Nanobody mutations at a basic patch of dTDP-4-dehydrorhamnose 3,5-epimerase

A loop lysine, surrounded by arginines, lay at the centre of the site studied here. The target was dTDP-4-dehydrorhamnose 3,5-epimerase from Alphaproteobacteria, and the binder was a nanobody (VHH), numbered sequentially along its chain rather than by an antibody scheme. All complexes were modelled, so structures and binding outcomes alike were predictions, not measurements.

Target sequence: MEKPNSLNALPRLGMTIERRTIKGLWRLIPEPAGDERGFFVETFRQSLIASEMGRPYVFAQSNHSRSVARTLRGFRTEPWDKAIYVTRGTALVVVVDPRPDSPTYREHETFLIGDAPGDRHRIVVSRGLANAFYCLTDVDYVNDVSEEYRPTGRRGFHWSAPGLGIDWPDTTPILSDADANLPSFDVFVEDRR

Starting nanobody: QVQLVESGGGLVQAGDSLRLACAASGITYRIDDIGWFRQAPGKEREYIARIYMLSGSTYYADSVKGRYTISRDNAKNTAYLQMNSLKPEDTANYYCAASVFVTTEGVYGYVFYWGQGTQVTVSS

In the starting model, the target's K23 formed salt bridges with binder D32 and D33 in CDR1, while S99, Y110 and F112 of CDR3 packed against it. CDR2 faced target R19, and CDR3 also reached target R55 and R127. Each step mutated the best design so far, called the reference, and was compared with it.

Step 1. L54S replaced a CDR2 leucine that had no steady contact with the target. The variant's predicted affinity sank far below the reference. No reliable pose emerged, and the contacts did not explain the loss. The leucine may have supported the shape of its loop.

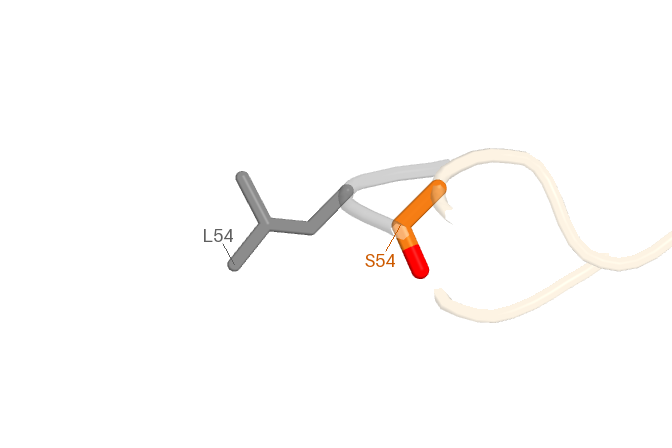
Binder mutation L54S, with the old side chain gray and the new one orange; target residues are blue in the close-ups, but none lay near enough to be drawn here. Only one of the repeated predictions is pictured each time, with dashes for its possible hydrogen bonds; the description keeps to bonds found in a majority of the models.

Step 2. D33N and Y52T were made together. D33 in CDR1 had formed a salt bridge with target K23, and Y52 in CDR2 had packed against target R19. Per the model, binding moved sharply downward, and the variant could not be placed with confidence. Asparagine lacks the charge for a salt bridge and threonine offers less surface than tyrosine, so either mutation could have contributed.

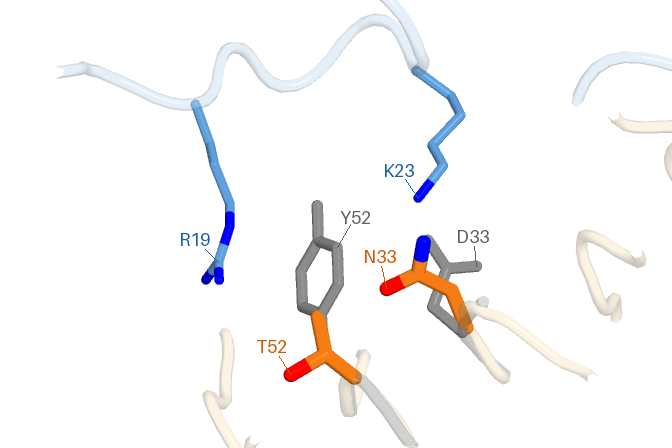
Binder mutations D33N and Y52T, laid onto the reference pose, with target R19 and K23.

Step 3. Y52W and S57G altered two CDR2 residues at target R19, where the tyrosine had packed and the serine had made a hydrogen bond. The change was predicted to be roughly neutral for binding, and the reference was kept. W52 still packed against R19, while G57 only grazed it. Either the hydrogen bond was worth little or the larger ring made up for it.

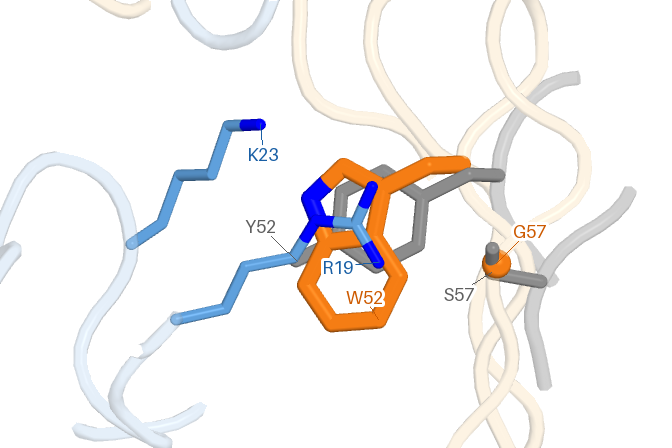
Binder mutations Y52W and S57G with target R19 and K23.

Step 4. S57Q put a longer polar side chain in place of the serine that hydrogen-bonded to target R19. In the computed comparison, it appeared to compromise binding. The model settled on no dependable pose, leaving the cause unclear, although glutamine can also form hydrogen bonds.

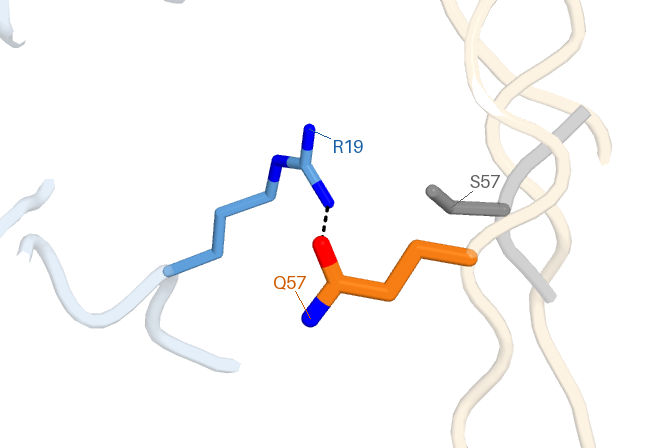
Binder mutation S57Q beside target R19.

Step 5. Y108L exchanged a CDR3 tyrosine that had packed against target R127. The variant's modelled affinity fell well below the reference, with no trustworthy pose. Tyrosine offers arginine an aromatic face and a hydroxyl group, whereas leucine offers only hydrocarbon, which probably suited this charged surface poorly.

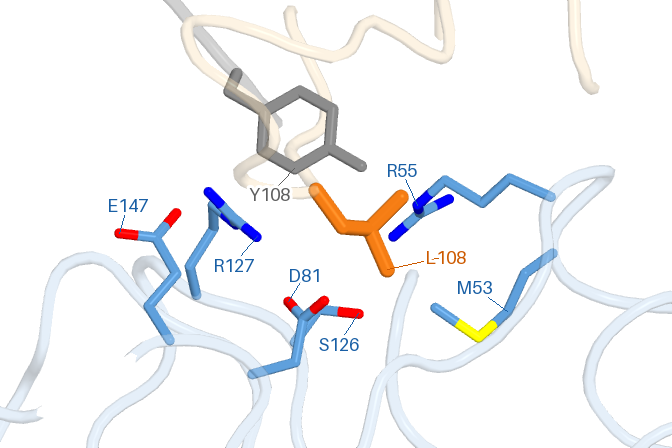
Binder mutation Y108L, laid onto the reference pose, with target residues including R55, R127 and E147.

Step 6. D33S changed only the CDR1 aspartate that had paired with target K23. Predicted binding moved steeply downward, and the placement again became uncertain. Both variants without this carboxylate had now fared badly, suggesting that K23 needed a negative partner here even with binder D32 still present.

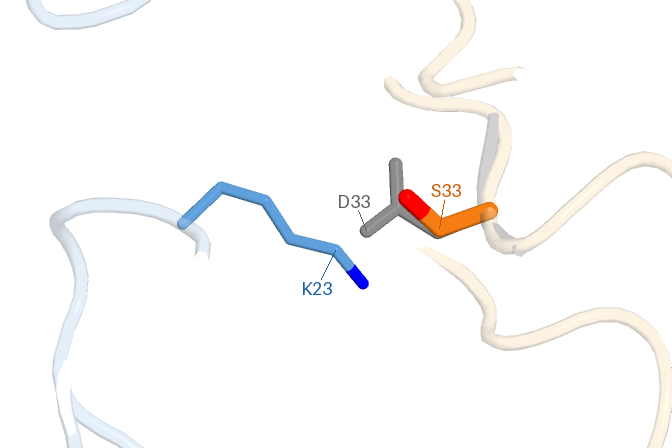
Binder mutation D33S, laid onto the reference pose, with target K23.

Step 7. S55D replaced a CDR2 serine that had only brushed target R19. The change was predicted to help binding, and the variant became the reference. D55 formed a salt bridge with R19, and packing against target T21 passed from binder Y47 to binder R50. The likely benefit was a counter-charge for an arginine that had met only neutral binder side chains.

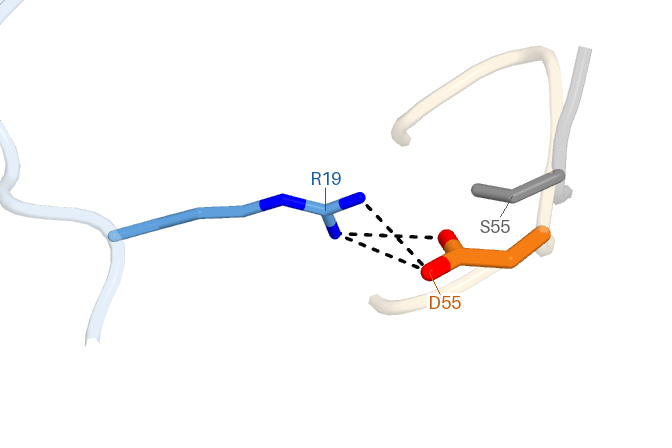
Binder mutation S55D beside target R19.

Step 8. S57L and Y108E came together, replacing the CDR2 serine hydrogen-bonded to target R19 and the CDR3 tyrosine resting on target R127. In the model, the pair appeared to boost binding greatly, and both mutations joined S55D in the reference. L57 packed against R19. E108 kept the packing on R127 and added a salt bridge to it, despite lying near the like-charged target E147. Both nonpolar cover for one arginine and a counter-charge for the other were plausible benefits, but neither mutation was tested alone.

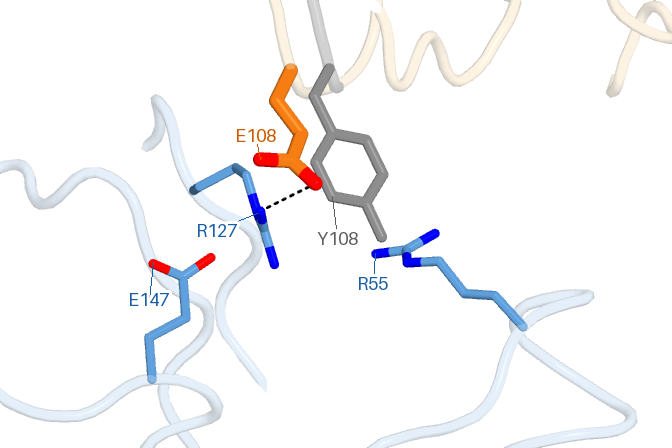
Binder mutation Y108E with target R55, R127 and E147.

Step 9. G109E added an acid at a CDR3 glycine that had made only marginal contact with target R127. The variant's predicted affinity dropped far below the reference. E109 found no steady partner. Its neighbour E108 gained a salt bridge to target R55 and moved away from E147, but stopped packing on R127, and binder D33 lost packing against K23. The glycine may have allowed a loop shape that glutamate could not adopt.

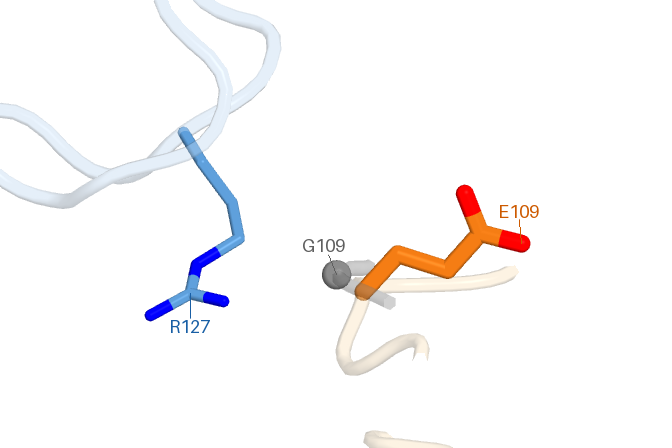
Binder mutation G109E near target R127.

Step 10. E108D shortened the CDR3 acid that packed on target R127 and formed a salt bridge with it. Per the model, binding moved neither clearly up nor down, so the reference retained E108. D108 kept both interactions and remained close to target E147. Between these two acids, side-chain length seemed to matter little.

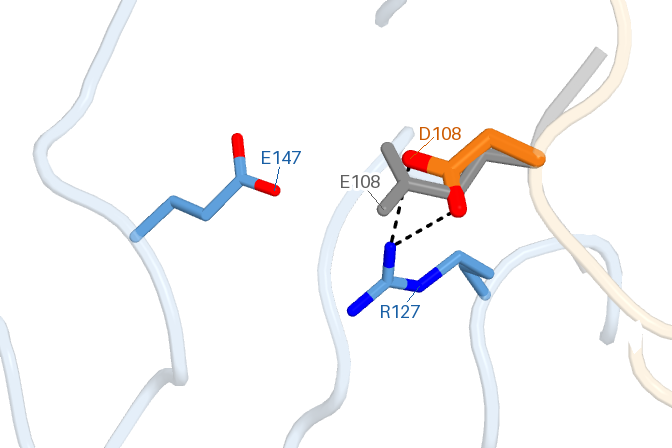
Binder mutation E108D with target R127 and E147.

Step 11. D55Y put an aromatic ring in place of the CDR2 aspartate paired with target R19. The change was predicted to hurt binding badly. Y55 merely skimmed target S51, and binder Y47 lost its packing on target T104. The ring did not take over the contact with R19, so the missing salt bridge was the likeliest cause.

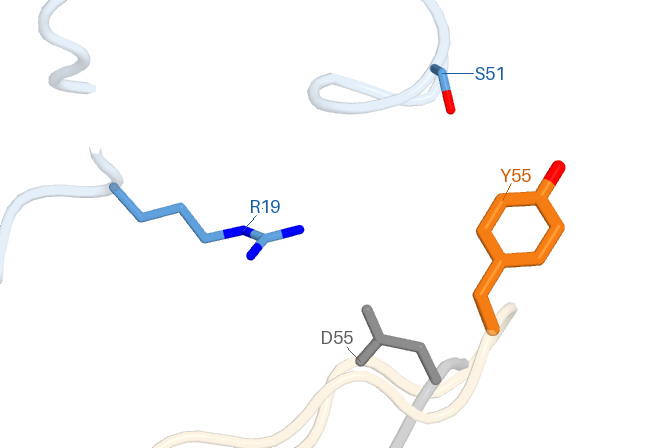
Binder mutation D55Y with target R19 and S51.

Step 12. D55Y was combined with F112L. D55 had paired with target R19, while F112 in CDR3 had nestled against target K23, R99 and the loop from D101 to P103. In the computed comparison, the pair appeared to compromise binding severely, and no convincing pose was found. Leucine might have covered that surface less well, but D55Y alone had already caused a large loss, so the cost of F112L remained unknown.

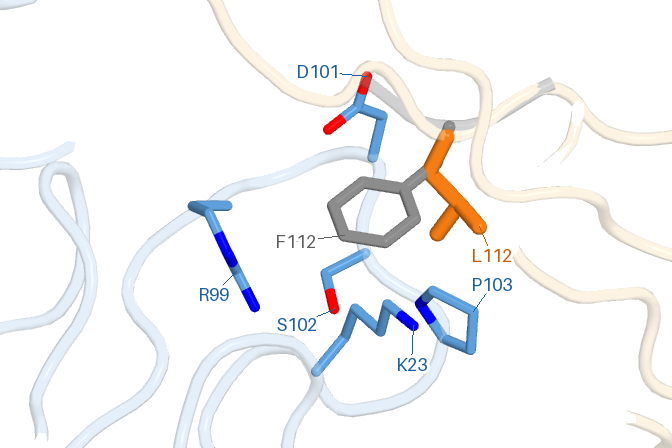
Binder mutation F112L, laid onto the reference pose, with target K23, R99, D101, S102 and P103.

Step 13. Y52E and L57Y changed the two CDR2 residues that packed against target R19. The variant's predicted affinity slipped plainly below the reference. E52 formed a salt bridge with target K23 instead, Y57 packed on target N8 and R19, and binder Y47 lost its packing on T104. Another acid for the already paired K23 may have been a poor trade for a ring on R19, although the two mutations could not be separated.

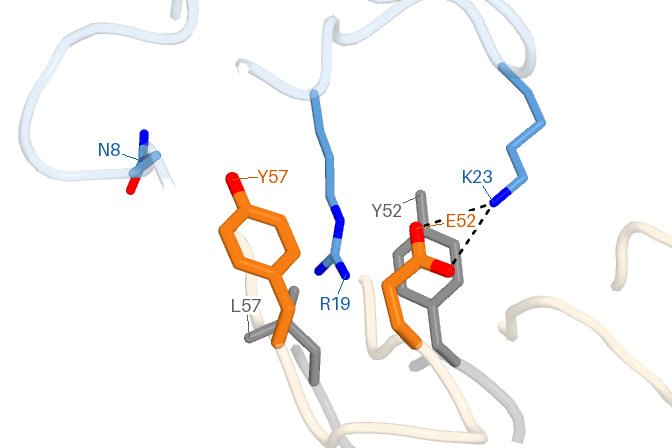
Binder mutations Y52E and L57Y with target N8, R19 and K23.

Step 14. F101Y added a hydroxyl to the CDR3 phenylalanine that packed against target R55. Per the model, binding moved upward, and this variant became the reference. Y101 preserved the packing and gained a hydrogen bond to R55. The hydroxyl probably gave the arginine a polar partner without sacrificing the ring contact.

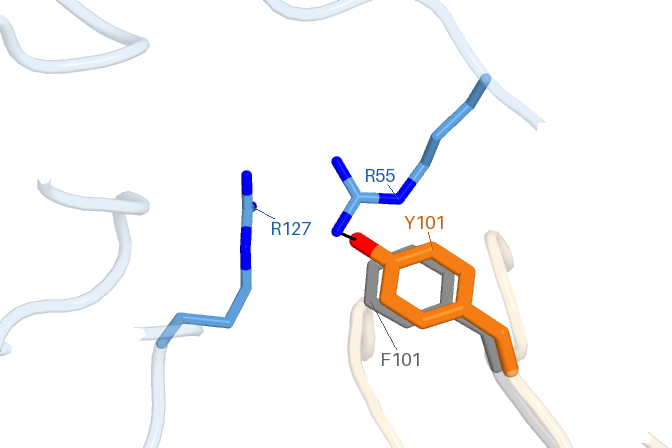
Binder mutation F101Y with target R55 and R127.

Step 15. Y52V and D55L replaced the CDR2 tyrosine packed on target R19 and the aspartate paired with it. The change was predicted to hurt binding heavily. V52 still packed against R19, but L55 scarcely reached it and binder L57 lost its packing there. The result fitted the earlier cost of removing D55, though the smaller residue at position 52 may have shared the blame.

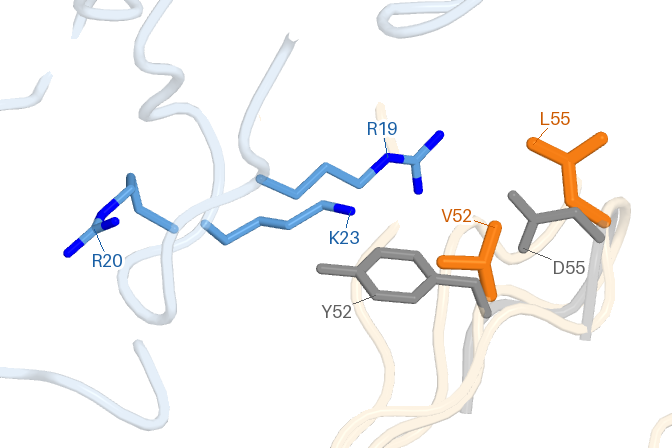
Binder mutations Y52V and D55L with target R19, R20 and K23.

The best design overall was that of step 14, carrying S55D, S57L, F101Y and Y108E. Its modelled interface was confident, and its predicted binding was far better than that of the starting nanobody.

Final nanobody: QVQLVESGGGLVQAGDSLRLACAASGITYRIDDIGWFRQAPGKEREYIARIYMLDGLTYYADSVKGRYTISRDNAKNTAYLQMNSLKPEDTANYYCAASVYVTTEGVEGYVFYWGQGTQVTVSS

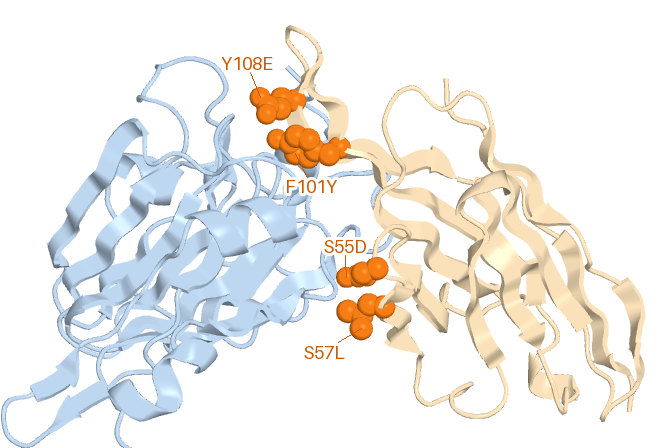
The whole final complex, with the target pale blue, the binder pale orange and the side chains that differ from the start as orange spheres.

Overall, the predictions favored meeting each basic target residue with both packing and a polar partner. At target K23, they favored keeping the acid at binder position 33, alongside D32 and the rings of Y110 and F112. At target R19, they favored aspartate at 55, with an aromatic residue at 52 and leucine at 57, although those last two were never varied to or from these residues in isolation. Target R127 was served about equally by glutamate or aspartate at 108, and target R55 better by tyrosine than phenylalanine at 101. Binder framework residues F37, R50 and W114 completed the interface at target T21, D101 and P103, but went untested.

The predictions argued against neutralizing D33 or D55, and against leucine at 108 or glutamine at 57. They also favored leaving L54 and G109 alone, despite their scant contact with the target. Extra negative charge was no general remedy on this basic surface: it accompanied gains where it paired with an arginine that had lacked an acidic partner.